# Editing an antibody Fv against ribosomal protein uL29

The target was large ribosomal subunit protein uL29 from Bacteroidota.

Target sequence (residues written without a prefix): MKNSEIQALSESEIIERIAAEQEKLTKLRFAHAISPIENPNRISETRKLIARLKTFLTAKQLAK

Starting Fv (prefixes H: and L:, numbered sequentially along each chain): VH: QVQLVQSGAEVKKPGSSVKVSCKASGGSLSKYTVSWVRQAPGQGLEYLGEVDVKYGTANYNKKFKGRVTITADKSTSTAYMELSSLRSEDTAVYYCAREGDYTSGDGGPMAYWGQGTMVTVSS VL: DVVMTQSPLSLPVTLGQPASISCRSSQSFVSPEGILYINWFQQRPGQSPRRLIYKGSNRASGVPDRFSGSGSGTDFTLKISRVEAEDVGVYYCMQDLVLPYTFGQGTKLEIK

Backbone model:
Amino acid sequence: MKNSEIQALSESEIIERIAAEQEKLTKLRFAHAISPIENPNRISETRKLIARLKTFLTAKQLAK
Amino acid sequence: QVQLVQSGAEVKKPGSSVKVSCKASGGSLSKYTVSWVRQAPGQGLEYLGEVDVKYGTANYNKKFKGRVTITADKSTSTAYMELSSLRSEDTAVYYCAREGDYTSGDGGPMAYWGQGTMVTVSS
Amino acid sequence: DVVMTQSPLSLPVTLGQPASISCRSSQSFVSPEGILYINWFQQRPGQSPRRLIYKGSNRASGVPDRFSGSGSGTDFTLKISRVEAEDVGVYYCMQDLVLPYTFGQGTKLEIK
């Protein structure tokens, strides 16, 4: 997900996306612990996306 | 409420391919995972695979040995499933299903289902 | 692939009585945080499947409270406290942790 795509999201859309990505990350970590055939880059990419989403959310909240 | 509308029934000959569409209305696919599930007559449900529409990444059930291709078009809110090298045992109803919304409490896979598309493979 | 085994496969029930459907997995789907990666679907005759339960025990929107899900380890249960005529159909469990996602064989619920 590119930064330009995140910037186009509303505050509520960013909150929804953070919730979705956090649940996916929890699932990926647990699935990896049971069966480490998952792509380890997916865990790292999901963590980085969550961090970027939180940064954009804070910026939108401060701009109010 | 999102509604998933699938393309119409198809009759195909063995060895050919079929491409089923799944279009969202009253909502979007662009931020969600869309899964494909089939049901042979009188049988249970079988997962074919899914696409994360936002990332364009797909996961497939290895049972189909690369015969399945799952794609999406963000601009039209439409997902597609293509099954190649059709056999009579591929005769089934094919469903699309979209991931739910996490902040509304309906999170998780396959929250909203299409009406199904009957694919009949006969010589 | 993870095997999901349902029992019974056929469930005749008297209207107004409770029903219970079991689902057993070949491996655990309970996370250290206690999350259950088990879903339940209802398919009424001639209809698409409908999600009833997600994360083991959460009712999907619009699902009556007579439906409940529970489980731990490898054993999961869907309960209907009082069976209604509209509950006729086939019920499937599904695990959504390990790809490919896998369904149980289905349990056909009928009013006797």
């Amino acid at each position: 997900m590119k930064n330009s795509e995140i910037q186009a999201l509303s505050e509520s859309e960013i909150i929804e996306r953070i919730a979705a990505e956090q649940e996916k990350l929890t699932k990926l970590r647990f699935a990896h612990a049971i069966s480490p055939i998952e792509n380890p880059n997916r865990i790292s990419e999901t963590r980085k996306l969550i961090a970027r989403l939180k940064t954009f959310l804070t910026a939108k909240q401060l701009a109010k | 409420q999102v509604q998933l509308v699938q393309s119409g029934a198809e009759v195909k000959k063995p060895g050919s391919s079929v491409k089923v569409s799944c279009k969202a209305s009253g909502g979007s696919l662009s931020k969600y995972t869309v899964s494909w599930v089939r049901q042979a007559p009188g049988q249970g449900l079988e997962y074919l695979g899914e696409v994360d529409v936002k990332y364009g990444t797909a996961n497939y059930n290895k049972k189909f040995k690369g015969r399945v291709t799952i794609t999406a078009d963000k601009s039209t809110s439409t997902a597609y499933m293509e099954l190649s090298s059709l056999r009579s045992e591929d005769t089934a109803v094919y469903y699309c299903a979209r991931e739910g919304d996490y902040t509304s409490g309906d999170g998780g896979p396959m929250a909203y289902w299409g009406q199904g598309t009957m694919v009949t493979v006969s010589s | 692939d993870v095997v999901m085994t349902q029992s019974p496969l056929s469930l005749p029930v008297t209207l107004g009585q409770p029903a219970s459907i079991s689902c057993r997995s070949s491996q655990s789907f309970v996370s250290p945080e206690g999350i259950l990666y088990i879903n339940w679907f209802q398919q009424r005759p001639g209809q698409s499947p409908r999600r009833l339960i997600y994360k083991g025990s959460n009712r999907a929107s619009g699902v009556p409270d007579r439906f409940s899900g529970s489980g731990s380890g490898t054993d999961f249960t869907l309960k209907i406290s009082r069976v209604e005529a509209e509950d006729v159909g086939v019920y499937y469990c599904m695990q959504d942790l390990v790809l490919p996602y896998t369904f149980g064989q289905g349990t056909k619920l009928e009013i006797k």

All structures and outcomes below came from computation, not from measurement.

## Trial 1: H:K54H and H:D101S

Together, H:K54H in CDR-H2 and H:D101S in CDR-H3 were predicted to be neutral. Histidine lay against M1, whereas lysine had lain against R17. Serine replaced a carboxylate close to the acidic E16 with a hydrogen bond, and H:D52 gained a salt bridge to R17. Despite this appealing chemistry, the starting design remained the template, the best so far and the base for further edits.

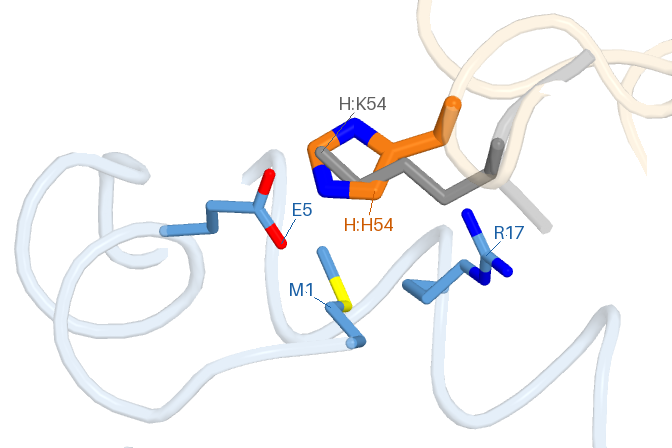
H:K54H is shown with the old side chain in gray, the new one in orange, and target residues M1, E5 and R17 in blue. These views use one predicted model apiece and draw its polar contacts as dashes; the discussion ignores those that don't recur across predictions.

## Trial 2: H:Y55F

H:Y55F in CDR-H2 was expected to enhance affinity greatly, and it entered the template. Tyrosine had hydrogen-bonded to E21 and touched L49. Phenylalanine gave up that bond and rested against E45 and L49, while H:E50 gained a salt bridge to R42 and H:T103 reached R17. Removing the hydroxyl may have freed the ring to settle more favorably against this helix.

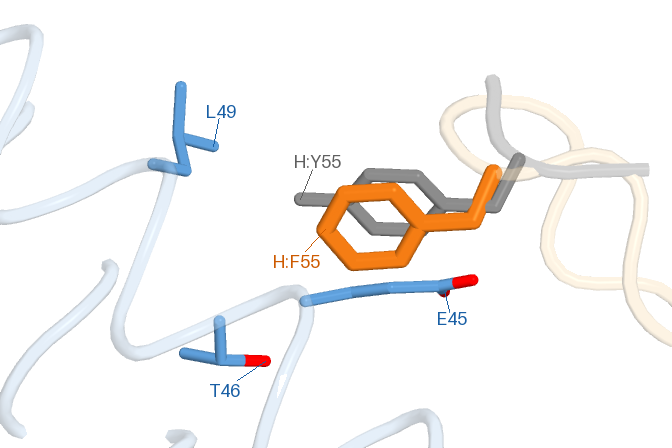
H:Y55F is shown near E45, T46 and L49, with the old binder laid onto the new pose.

## Trial 3: H:T33D

By the model, H:T33D in CDR-H1 left the design about as likely to bind. Threonine had only grazed R42, whereas aspartate formed salt bridges with K24 and R42. H:K31 took over from H:T103 against R17, and H:D52 met R42. The cost of stripping water from the charges may have offset the new pairing. The edit was not kept.

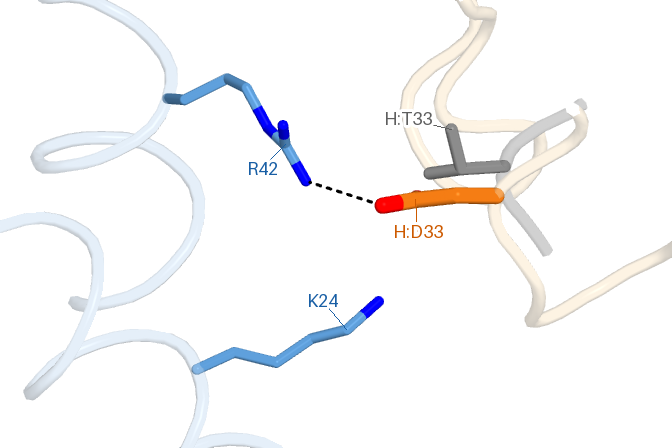
H:T33D is shown with K24 and R42.

## Trial 4: H:T33D and L:L36S

Combining H:T33D with L:L36S in CDR-L1 was also predicted to be neutral, so the template stood. Aspartate made the same salt bridges as before. Neither leucine nor serine at L:36 had a lasting contact with the target, consistent with that edit adding little.

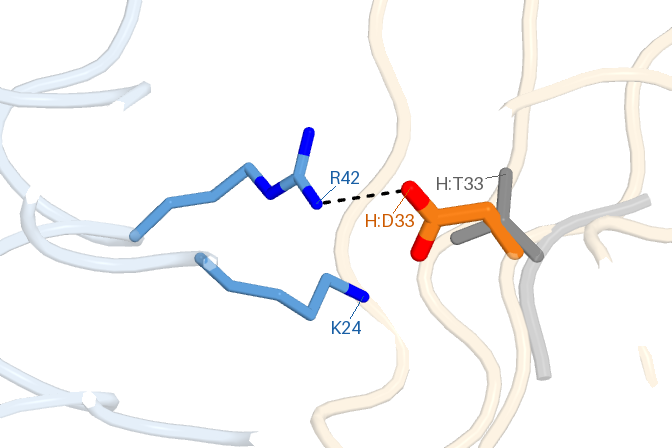
H:T33D is shown beside K24 and R42 in the double variant.

## Trial 5: H:Y102F and L:S28Y

H:Y102F in CDR-H3 with L:S28Y in CDR-L1 was expected to reduce affinity, and both were dropped. The H:102 ring kept A20 and E23 but exchanged K24 for A19, and H:K31 again replaced H:T103 against R17. Position L:28 had no stable target contact in either form. These small shifts did not explain the loss or show which edit caused it.

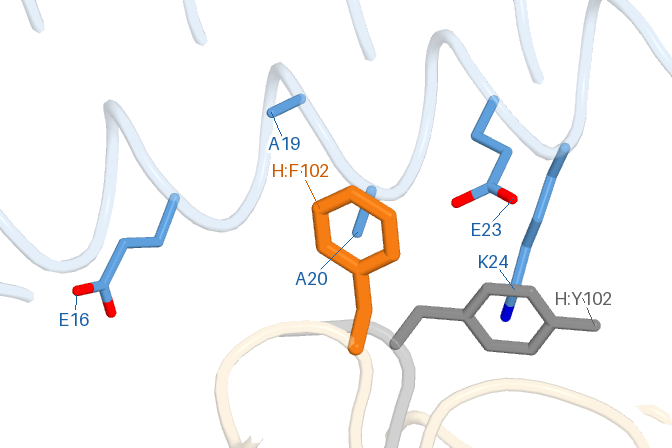
H:Y102F is shown with E16, A19, A20, E23 and K24.

## Trial 6: H:K54L and H:D101E

With H:K54L and H:D101E, the design was more likely to bind, by the model, and became the template. In the previous template, H:K54 had paired with E21 and touched L49, but also sat near the positive K24. The pose now shifted, and leucine lay against E5 and L9. Glutamate at H:101 brushed E16, where aspartate had held no steady contact.

H:K31 left the like-charged R17 for a salt bridge with E13 and contact with E16, while H:E50 lost R42 and H:F55 lost E45. Relief of repulsion and new nonpolar contact plausibly outweighed these losses, though neither edit was tested alone.

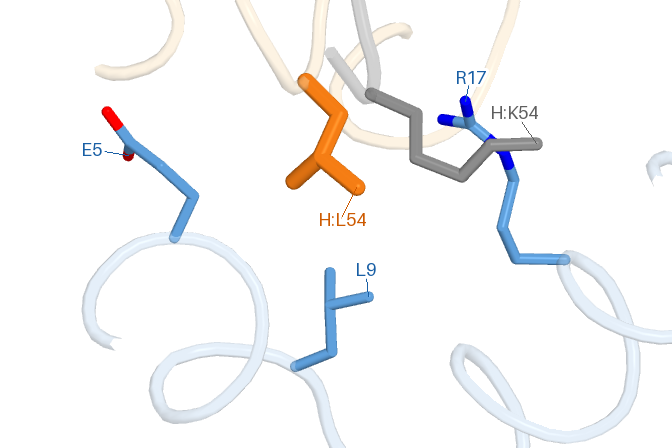
H:K54L is shown near E5, L9 and R17, with the old binder superposed on the new pose.

## Trial 7: H:Y102F and H:T103L

The CDR-H3 pair H:Y102F and H:T103L was predicted to be deleterious and was discarded. Both positions kept their backbone hydrogen bonds to E16. Leucine added contact with A19 but could not replace threonine's side-chain bond to E16. The H:102 ring no longer leaned on E16, and H:Y32 lost its hold there too. Leaving that carboxylate with fewer hydroxyl partners was a likely cost.

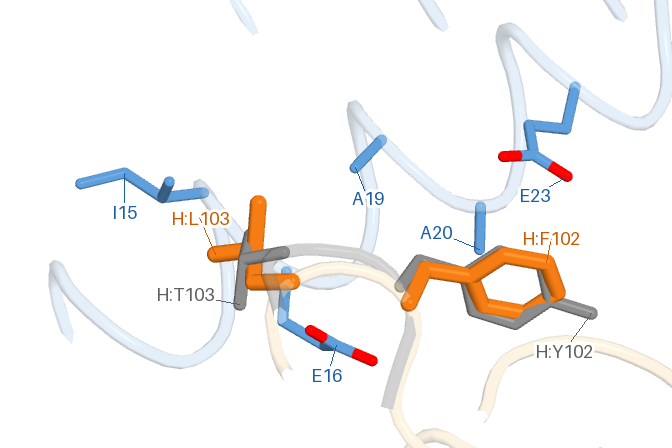
H:Y102F and H:T103L are shown with I15, E16, A19, A20 and E23.

## Trial 8: H:T33D

On the newer template, H:T33D was again expected to leave affinity about unchanged and was not adopted. Threonine had made no steady contact, while aspartate formed a salt bridge to K24, as did H:E99. H:T103 lost some packing against E16. In both poses, then, extra salt bridges from this position brought no predicted advantage.

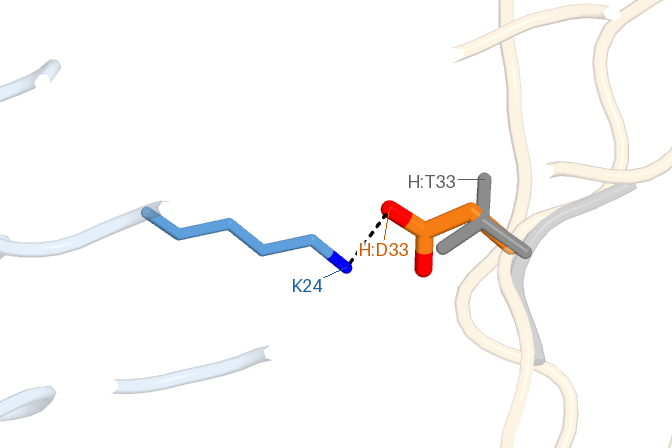
H:T33D is shown next to K24.

## Trial 9: H:D52Q and H:F55L

H:D52Q and H:F55L, both in CDR-H2, made binding less likely in the model, and the template stayed. Glutamine removed a repulsion with E21 but reduced the R17 salt bridge to simple contact. Leucine retained M1 and L49 without reaching E5 and I6 as the ring had.

Although H:E99 picked up R17, H:K31 lost its bridge to E13, H:Y32 lost E16, and H:E101 came close to E16's negative charge. The smaller hydrophobe, the missing charge or both may have unsettled the heavy-chain loops.

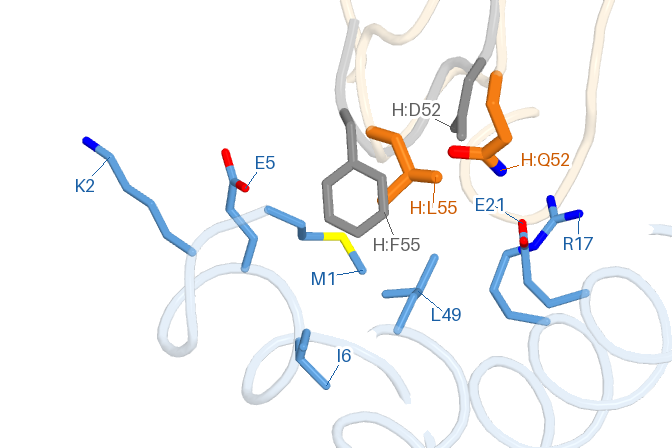
H:F55L and H:D52Q are shown with M1, K2, E5, I6, R17, E21 and L49.

## Trial 10: L:F29I and L:K55H

L:F29I in CDR-L1 with L:K55H in CDR-L2 was predicted to be strongly deleterious and was rejected. Position L:29 only skimmed F30 before and after. The clearer change was at L:55, where lysine's salt bridge to E23 dwindled to a glancing contact. Histidine is shorter and mostly uncharged at neutral pH, which made the lost bridge the likelier cause, though it was not isolated.

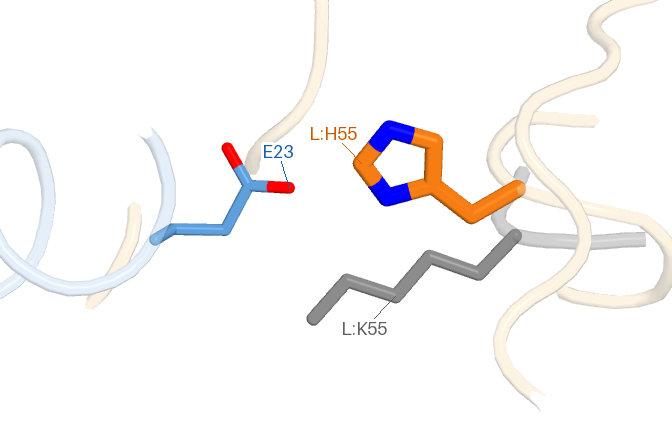
L:K55H is shown with E23.

## Trial 11: L:P32I and L:K55I

A large reduction in affinity was expected from L:P32I in CDR-L1 with L:K55I, and neither was kept. In the template, proline had rested on F30 and lysine had paired with E23. The variant could not be placed reliably on the target, so its contacts were unknown. Isoleucine cannot form a salt bridge, and replacing proline may also have loosened CDR-L1.

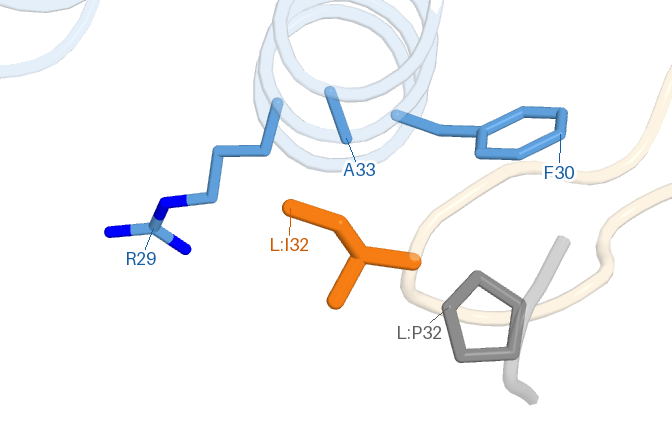
L:P32I is shown near R29, F30 and A33, with the variant laid onto the earlier design's pose.

## Trial 12: L:Y101F

L:Y101F in CDR-L3 was predicted to be neutral and was not carried forward. This tyrosine had hydrogen-bonded to K27 in the starting design but hardly reached it in the current template. Phenylalanine made no persistent contact, suggesting that the hydroxyl contributed little in this pose.

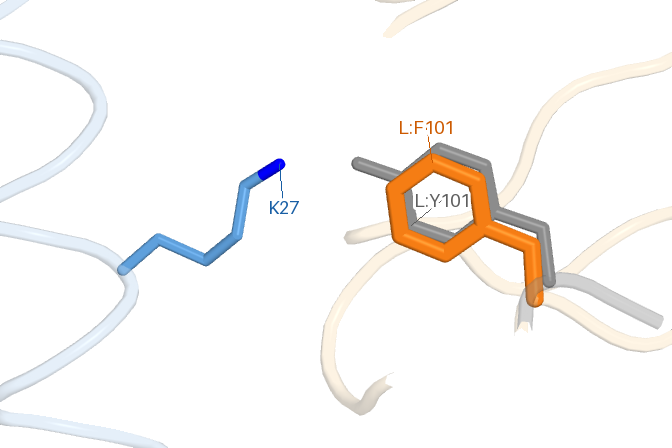
L:Y101F is shown with K27.

## Trial 13: L:D96G

Binding was about equally likely, by the model, after L:D96G in CDR-L3, so the template kept aspartate. Glycine lost the salt bridge to K27 but preserved the backbone hydrogen bond to it. Elsewhere, H:L54 gained R17 and H:T103 lost packing on E16. This particular salt bridge appeared dispensable.

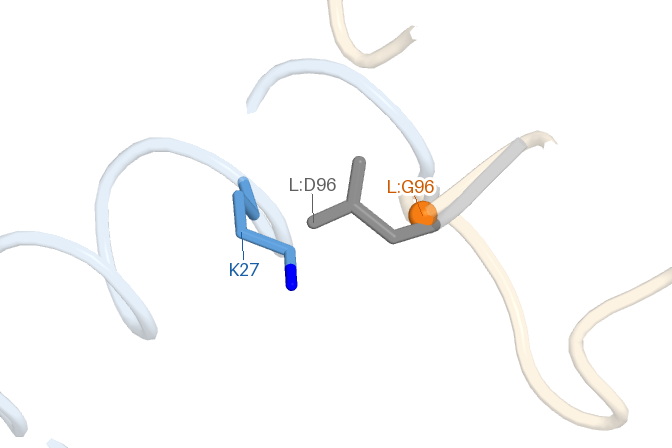
L:D96G is shown beside K27.

## Trial 14: H:E101D and L:E33Y

H:E101D with L:E33Y in CDR-L1 was expected to reduce affinity, and the pair was set aside. Where glutamate had merely brushed E16, aspartate put its negative charge close to it, and H:Y32 lost its hydrogen bond there. Position L:33 made no steady contact either way. Repulsion at E16 was a reasonable explanation, although an indirect effect of L:E33Y remained possible.

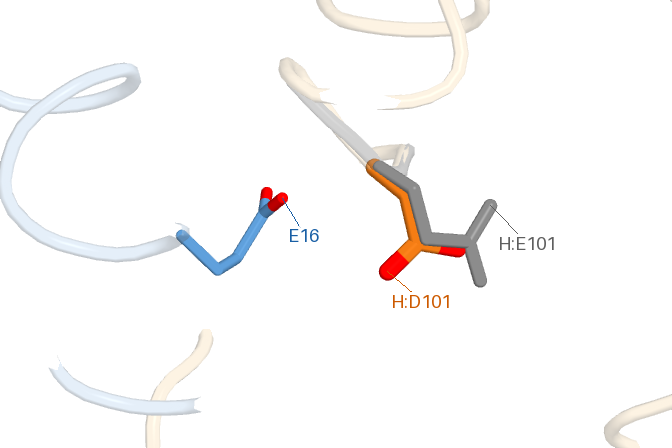
H:E101D is shown with E16.

## Trial 15: H:K31V and H:E101S

H:K31V in CDR-H1 with H:E101S was predicted to be beneficial, giving a new template. Valine surrendered the salt bridge to E13 but stayed against E13 and E16 and added L9 and R17. Serine hydrogen-bonded to E16, and H:L54 gained R17. H:Y32 lost its bond to E16, and L:L97 lost contact with K27.

Valine probably suited the surface formed by L9 and the aliphatic stems of its charged neighbors, while serine gave E16 a neutral donor. Neither could be credited alone, and the same serine bond had accompanied a neutral result in trial 1.

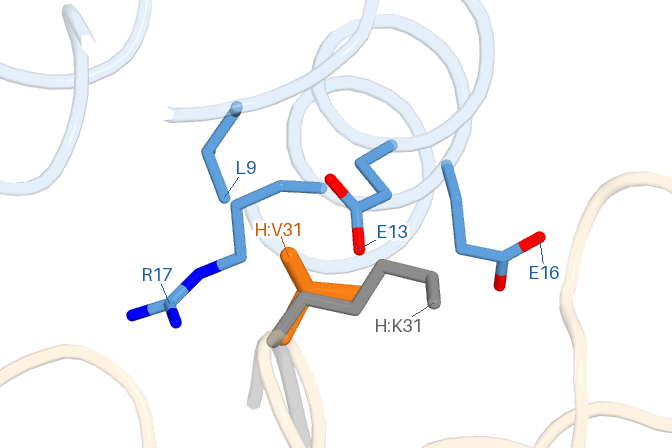
H:K31V is shown with L9, E13, E16 and R17.

## Trial 16: H:L54E and L:K55H

H:L54E with L:K55H made the design far less likely to bind, by the model, and the template was retained. Leucine had nestled against E5, L9 and R17, which glutamate scarcely reached, and H:F55 lost I6. Histidine again failed to keep the E23 salt bridge. Either edit could have hurt, but every variant lacking L:K55 had fared much worse.

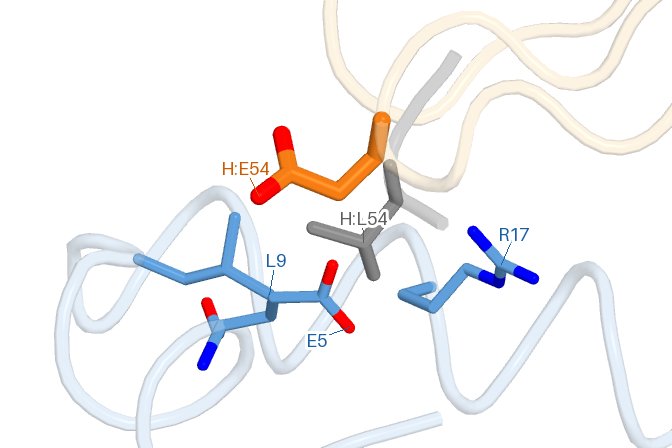
H:L54E is shown with E5, L9 and R17.

## Trial 17: H:V31I and L:L99S

No real change in affinity was expected from H:V31I with L:L99S in CDR-L3, and neither was adopted. Isoleucine covered L9, E13 and E16 much as valine had, and met R17 through a backbone hydrogen bond. Position L:99 had no stable target contact in either form. The H:31 site seemed to accept either branched hydrophobe.

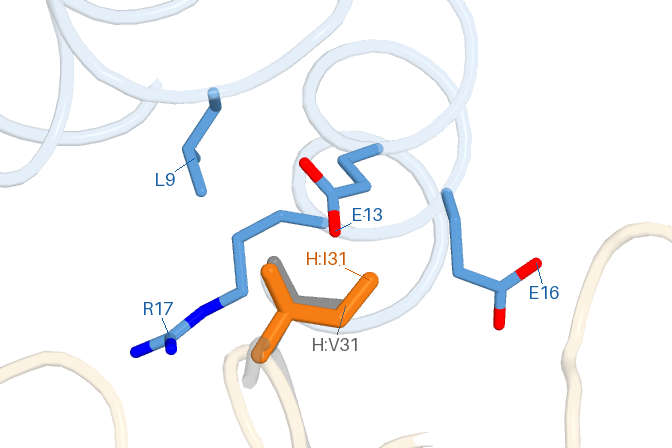
H:V31I is shown with L9, E13, E16 and R17.

## The final design and what the predictions favored

The best design came from trial 15 and carried H:K31V, H:K54L, H:Y55F and H:D101S relative to the start. By the model, it was far more likely to bind than the starting Fv, and its interface was predicted with confidence.

Final sequence: VH: QVQLVQSGAEVKKPGSSVKVSCKASGGSLSVYTVSWVRQAPGQGLEYLGEVDVLFGTANYNKKFKGRVTITADKSTSTAYMELSSLRSEDTAVYYCAREGSYTSGDGGPMAYWGQGTMVTVSS VL: DVVMTQSPLSLPVTLGQPASISCRSSQSFVSPEGILYINWFQQRPGQSPRRLIYKGSNRASGVPDRFSGSGSGTDFTLKISRVEAEDVGVYYCMQDLVLPYTFGQGTKLEIK

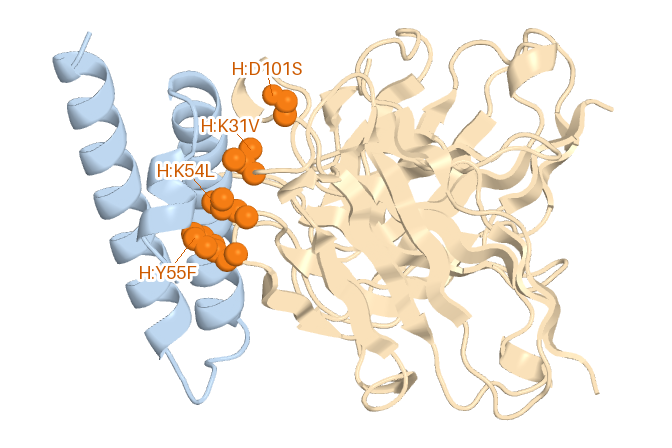
The final complex is shown with the target in pale blue, the binder in pale orange, and side chains that differ from the start as orange spheres.

On the heavy chain, the predictions favored nonpolar side chains facing I6, L9, L49 and nearby charged stems: valine or isoleucine at H:31, leucine at H:54 and phenylalanine at H:55. Only the phenylalanine's benefit was isolated. Around E16 they favored hydroxyl donors at H:S101 and H:T103, with H:Y102 lying along A19, A20 and E23. H:D52 paired with R17, and H:S30 bonded to E13.

On the light chain, they favored keeping L:K55 opposite E23, while L:S31, L:P32, L:Y37 and L:L97 surrounded F30. Adding salt bridges at H:33 or removing the one at L:96 made little difference. Judging from paired edits, the changes to avoid were replacing L:K55, putting glutamate at H:54 or aspartate at H:101, removing the hydroxyls of H:Y102 and H:T103, and giving up the H:D52 charge together with the H:F55 ring.